The starting design is a 94-residue minibinder against a bacterial CENP-V/GFA domain-containing protein. All structures and binding effects here are computed estimates that experiments would have to confirm.

Target sequence: MKKLTCHCGEVEAEINMPDNLEKVLKCNCSICKRKGAIMSMVKNEDFKIIKGEDKLKLYQFHSKIAKHYFCSNCGIYTHHNPRANPAMTGFNLGCVDEINTFELENVAVNDGQNHPLDNK

Starting design: GQEIVNLMKQALKALENGRKEEAERLLEQAVALYEKLKNSLSQSIKDKIADIVYDIVEKSINDKKSEKVRAAMGIILYDLSDNPKLQNLMFDSQ

In silico complex, binder last:
């Protein structure tokens, strides 16, 4: 069990994740290249907001199916629900104090610029 | 493992015919069976499952009312995300 926090501390979540990191990636699509976050992903039942749900701001664009969340006070992107995989929550590993994303090696790149379902 | 594939094929056909509730029910059964059997599935069966996951997600991707269908597929997609057909479906920003 790990804790996710934004920078100002107004948003907190609990994450039930394995001791070894799995599903660590970064994405090159337009929003992801701007936020610059190294992300991981868990099932929705393993991610629970425990503080500041009313401080989260939702952002959506284009089809408005994927849900992007950030702290409304400090602006830190905390998590999202993908369009193709809505049973999962992607979260910003940089918001987990036990994890130093600068020590991670070989982070996989998800090719969101050429997403297979966008250009069919 | 072939029972999982058959349930998912039936669900895809239901989606193609606009029967979302039937598809949801069939996929709930398929996911439950997948969770029970996943450690004993052959790679050949996993590859067939991955092909059908892709097709189901593709059929339902732009329909907001099909969220439960994609949620069911997301459980299997998460497990099989190393499959080349599924590699870029994990993160989807639209």
């Amino acid at each position: 069990m790990k804790k996710l926090t934004c920078h100002c501390g107004e948003v907190e979540a609990e994450i039930n994740m394995p001791d070894n990191l799995e599903k660590v990636l970064k994405c090159n699509c337009s929003i992801c290249k701007r936020k610059g976050a190294i992300m991981s992903m868990v099932k929705n039942e393993d991610f629970k907001i425990i503080k500041g749900e009313d401080k989260l701001k939702l952002y959506q664009f284009h089809s408005k199916i994927a849900k992007h969340y950030f702290c409304s006070n400090c602006g830190i992107y905390t998590h999202h629900n993908p369009r193709a995989n809505p049973a999962m929550t992607g979260f910003n590993l940089g918001c987990v104090d036990e994890i130093n994303t600068f020590e991670l090696e070989n982070v996989a790149v998800n090719d969101g610029q050429n997403h297979p379902l966008d250009n069919k | 493992g072939q029972e999982i594939v058959n349930l998912m094929k039936q669900a895809l056909k239901a989606l193609e015919n606009g029967r979302k509730e039937e598809a949801e029910r069939l996929l709930e059964q398929a996911v439950a069976l997948y969770e029970k059997l996943k450690n004993s599935l052959s790679q050949s069966i996993k590859d067939k499952i991955a092909d059908i996951v892709y097709d189901i997600v593709e059929k339902s991707i732009n329909d907001k009312k099909s969220e439960k269908v994609r949620a069911a597929m997301g459980i299997i997609l998460y497990d099989l995300s190393d499959n080349p057909k599924l590699q870029n479906l994990m993160f989807d920003s639209q």

The binder's third helix and the loop after it lie against target Arg83, Ala84 and Leu117, while its fourth helix sets Tyr78 on target Lys23, Met41 and Met88. Its C-terminal tail runs along the target, placing Phe91 in a largely hydrophobic patch and ending with Gln94 hydrogen-bonded to the target loop from Ser63 to Ala66. Each variant is compared with the parent, the best design so far.

## Position 92

Asp92→Gln, in the tail, ranks level with the parent. The salt bridge to target Arg83 gives way to hydrogen bonds with target His115 and Asp118, while the backbone bond to Arg83 holds. The exchange appears even and is not kept.

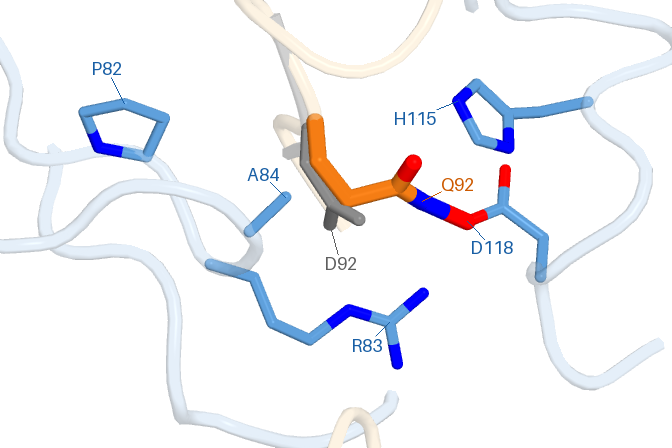
Asp92→Gln, with the old side chain gray, the new one orange, and target residues including Arg83, His115 and Asp118 blue. In every panel, a dashed line is a polar contact in that particular model; the description keeps to bonds found in a majority of the models.

## Glycine at 88

With Asn88→Gly, also in the tail, the ranking is essentially unchanged and the parent stays. Glycine gives up the hydrogen bond and packing with target Asp111 but keeps the backbone bond to target His115, suggesting that the side chain contributes little.

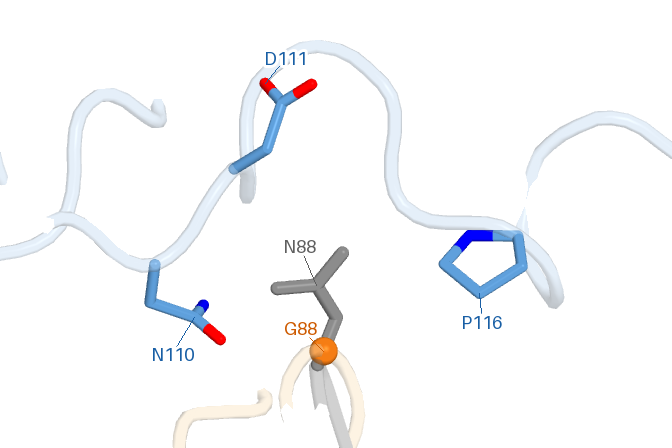
Asn88→Gly near target Asn110, Asp111 and Pro116.

## Positions 71, 75 and 89

Ala71→Gly and Ile75→Gln in helix 4, with Leu89→Gln in the tail, rank about the same as the parent and are dropped. Gly71 largely loses touch with target Ala87, Gln75 gains a hydrogen bond to target Lys43, and Gln89 still rests on target Leu117. Gains and losses may cancel.

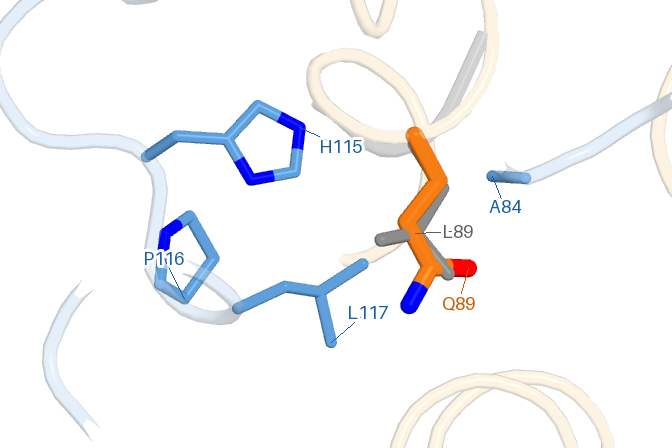
Leu89→Gln beside target His115, Pro116 and Leu117.

## Positions 61, 70 and 71

Combining Ile61→Glu, Arg70→Ile and Ala71→Met makes binding less likely, by the model, so the parent stays. There, loop residue Ile61 lies against target Arg83, Ala84 and Leu117, while Arg70 hydrogen-bonds to the target's Arg83 backbone and Ala71 meets target Ala87. Burying a charge or losing that bond could hurt, but the variant cannot be placed reliably and no replacement can be singled out.

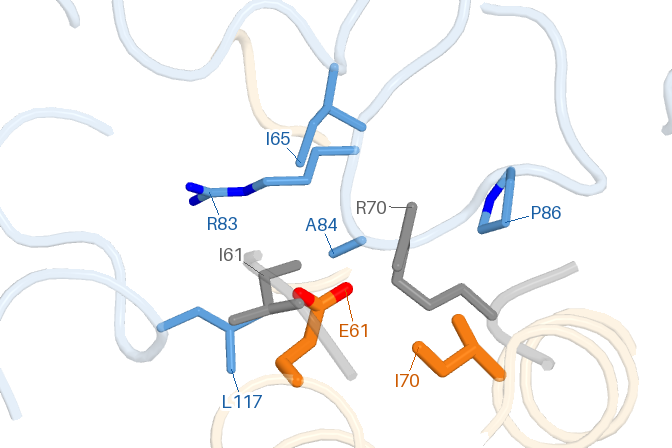
Ile61→Glu and Arg70→Ile with target Arg83, Ala84, Pro86 and Leu117.

## Position 35

Glu35→Trp, in helix 2, makes no real difference to the ranking and is not kept. Both side chains only graze target Lys43, so the large ring seems to find nothing to cover.

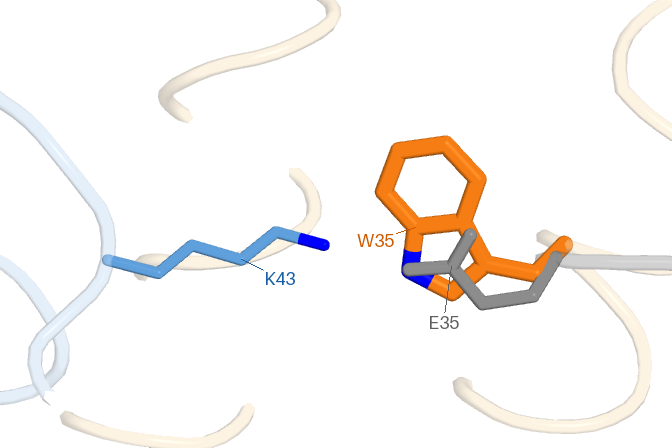
Glu35→Trp near target Lys43.

## Position 61

The Ile61→Val variant ranks alongside the parent, which stays. Valine is one carbon smaller yet reaches the same target residues, Arg83, Ala84 and Leu117, which probably explains the tolerance.

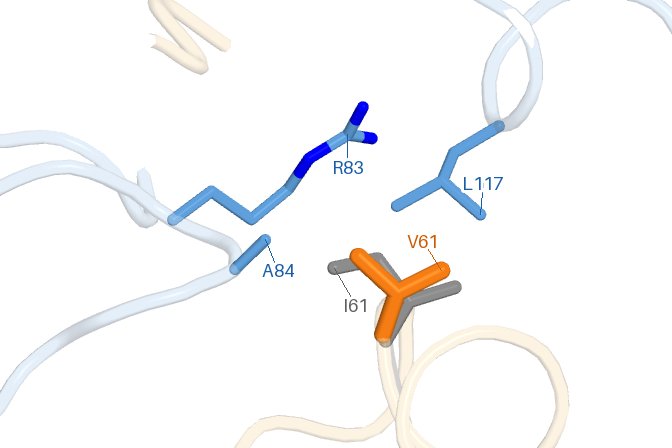
Ile61→Val with target Arg83, Ala84 and Leu117.

## Histidine at 88

By the model, Asn88→His leaves binding about as likely as before. Histidine keeps asparagine's contacts with target Asp111 and His115 and adds packing against target Pro116. The extra contact brings no evident benefit, and asparagine remains.

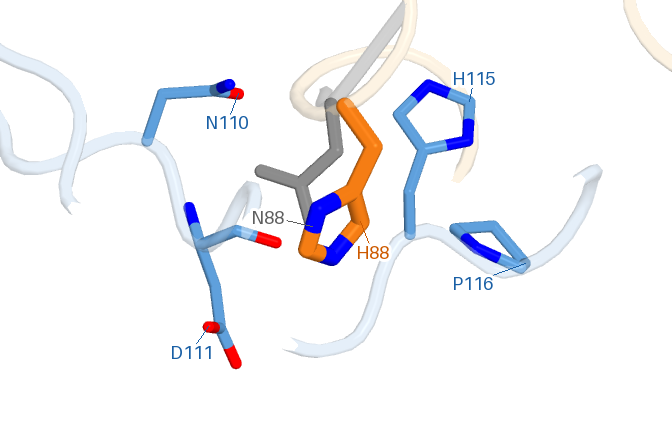
Asn88→His among target Asp111, His115 and Pro116.

## Positions 12, 88 and 91

Leu12→Lys, Asn88→Tyr and Phe91→Met together rank on a par with the parent and are set aside. Position 12, in helix 1, has no lasting target contact, and Tyr88 trades the hydrogen bond to target Asp111 for contact with Pro116. Met91 loses target Met41, His80 and Asn110 but keeps Leu25 and Met39 and adds Lys26 and Cys27. A flexible hydrophobic chain may thus stand in for the ring.

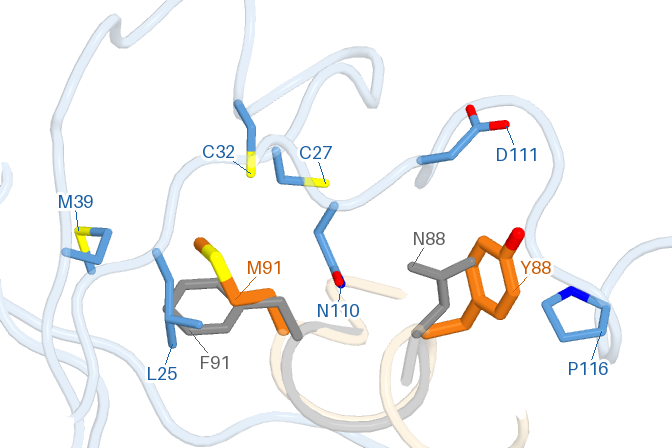
Phe91→Met and Asn88→Tyr with target Leu25, Cys27, Met39, Asp111 and Pro116.

## Positions 61, 67 and 74

A variant carrying Ile61→Leu, Glu67→Tyr and Gly74→Leu ranks far lower and is discarded. In the parent, Ile61 sits by target Arg83, Glu67 rests on target Pro86, and Gly74 skims target Asn85 and Met88. Added bulk might push helix 4 off this surface, but without a dependable modelled arrangement the cause stays uncertain.

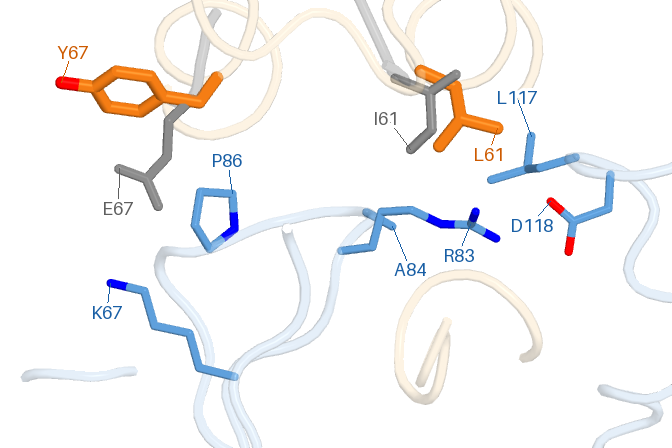
Ile61→Leu and Glu67→Tyr with target Lys67, Arg83, Pro86 and Leu117.

## Positions 57, 61 and 89

Val57→Met in helix 3, with Ile61→Tyr and Leu89→Gln, leaves the ranking steady. Tyr61 preserves isoleucine's packing and adds hydrogen bonds to target Arg83 and His115. Met57 stays on target Ala84, and Gln89 spreads over target His115, Pro116 and Leu117. The site seems to accept a ring without rewarding it, and the parent is retained.

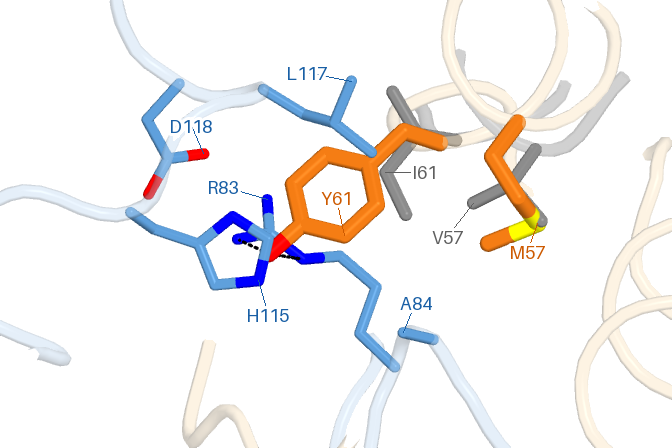
Ile61→Tyr and Val57→Met near target Arg83, Ala84, His115 and Leu117.

## Position 90

Met90→Gln, in the tail, ranks higher and becomes the parent. Methionine lies against target Lys23 and Met41; glutamine keeps the Met41 contact and hydrogen-bonds to target Asn85. Its amide probably suits this boundary between hydrophobic and polar surface.

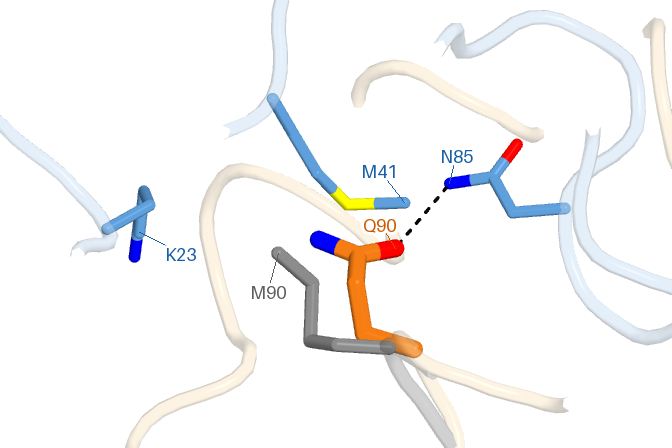
Met90→Gln with target Lys23, Met41 and Asn85.

## Position 9

Lys9→Gln ranks much like its parent and is not adopted. Neither residue at this helix 1 position makes a stable target contact, consistent with the neutral result.

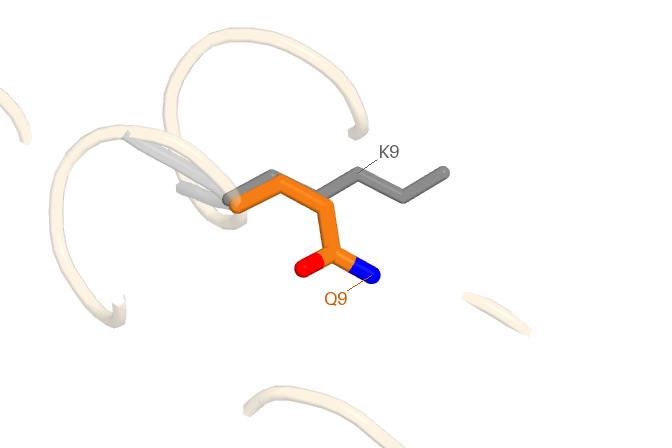
Lys9→Gln, with no target residue close enough to draw.

## Positions 25, 64 and 81

With Arg25→Lys, Lys64→Pro and Ser81→Asp, the design is more likely to bind, by the model, and all three carry forward. Asp81, just past helix 4, turns a hydrogen bond with target Lys23 into a salt bridge. Pro64 loses a hydrogen bond to the backbone of target Lys64 but stays on Ile65, and may stiffen its own loop. Position 25, in helix 2, has no persistent contact. The charge pair is a plausible contributor, though no variant isolates it.

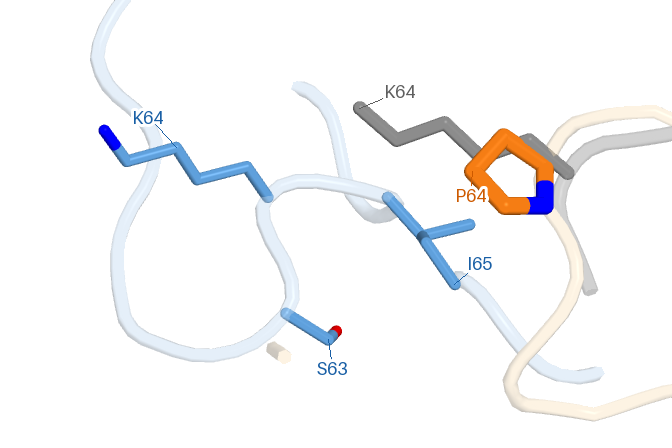
Binder Lys64→Pro beside target Ser63, Lys64 and Ile65.

## Position 73

Met73→Ala, in helix 4, ranks higher and is kept. Neither side chain touches the target steadily, so direct contacts do not explain the gain. Elsewhere, binder Glu35 gains a salt bridge to target Lys43 and binder Leu77 meets target Asn85, perhaps because the smaller residue lets the helices settle differently.

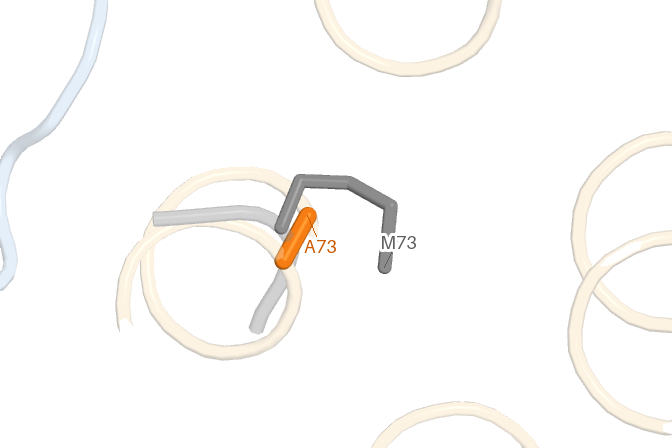
Met73→Ala, with no target residue near enough to show.

## Position 77

Leu77→Lys makes the design far less likely to bind, by the model, and leucine stays. Both residues reach from helix 4 to target Asn85, but binder Tyr78 loses its packing and hydrogen bond with target Met41, and binder Glu35 loses its salt bridge. A charge in this hydrophobic position may unsettle the helix's fit.

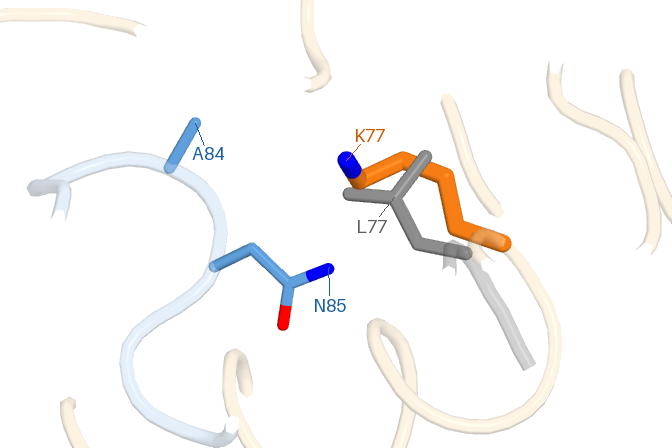
Leu77→Lys next to target Ala84 and Asn85.

## Position 78

Tyr78→Phe ranks about even with the parent, which is retained. Removing the hydroxyl removes a hydrogen bond to the backbone of target Met41, but the ring still covers target Lys23, Met41, Val42, Lys43 and Met88. That packing appears to matter more than the bond.

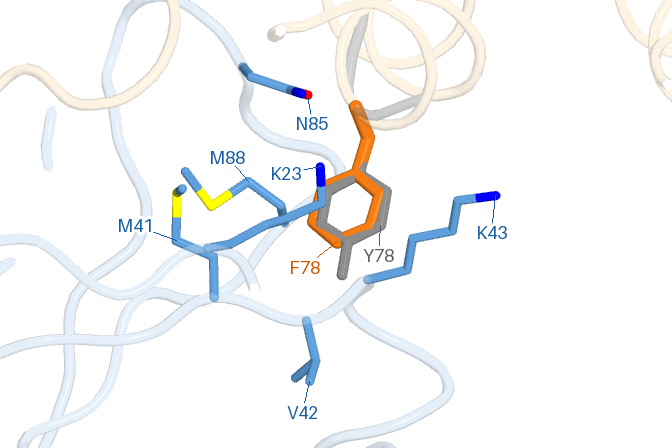
Tyr78→Phe among target Lys23, Met41, Val42, Lys43 and Met88.

## Positions 61, 87 and 93

Together, Ile61→Gly, Gln87→Trp and Ser93→Phe rank much lower and are dropped. In the tail, Trp87 gains contact with target Lys23, Leu25 and Ala108, and Phe93 leaves target Phe61 for a site lined by Cys27, Cys29 and Cys32. Gly61, however, gives up isoleucine's packing, and binder Tyr54 and Glu58 come away from target Leu117. These losses may outweigh the new contacts, or the rings may distort the tail.

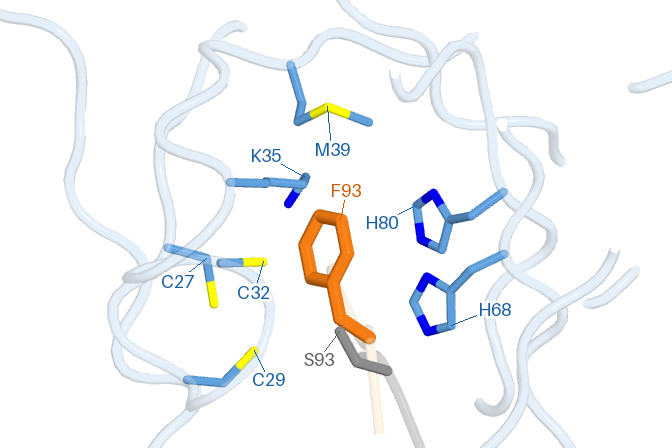
Ser93→Phe with target Cys27, Cys29, Cys32, His68 and His80.

## The resulting design

The best design comes from the Met73→Ala variant and also carries Arg25→Lys, Lys64→Pro, Ser81→Asp and Met90→Gln. It ranks far higher than the start, and its interface is predicted with confidence.

Final sequence: GQEIVNLMKQALKALENGRKEEAEKLLEQAVALYEKLKNSLSQSIKDKIADIVYDIVEKSINDPKSEKVRAAAGIILYDLDDNPKLQNLQFDSQ

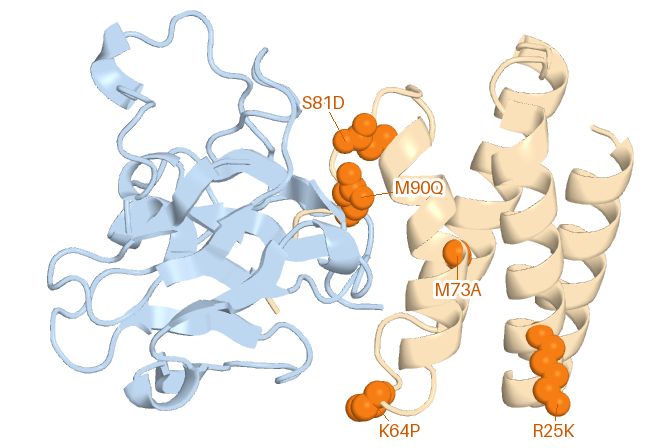
The final complex, with the target pale blue, the binder pale orange and side chains that differ from the start as orange spheres.

The predictions favor a binder that covers the target's hydrophobic patches and pairs with the polar groups at their edges. On the binder, that means an aromatic ring at 78, leucine rather than lysine at 77, a hydrophobic residue at 91, and enough side chain at 61 to reach target Arg83, Ala84 and Leu117. Glutamine at 90, facing target Asn85, and alanine at 73 each help in isolation. Aspartate at 81, facing target Lys23, and proline at 64 are favored as part of a group.

The tail's backbone hydrogen bonds persist from start to finish, while position 88 tolerates varied side chains, and extra contacts alone bring no assured gain. Besides lysine at 77, the predictions disfavor combinations that add bulk to the target-facing side of helix 4 while altering 61, or that strip the side chain from 61 while adding large rings to the tail.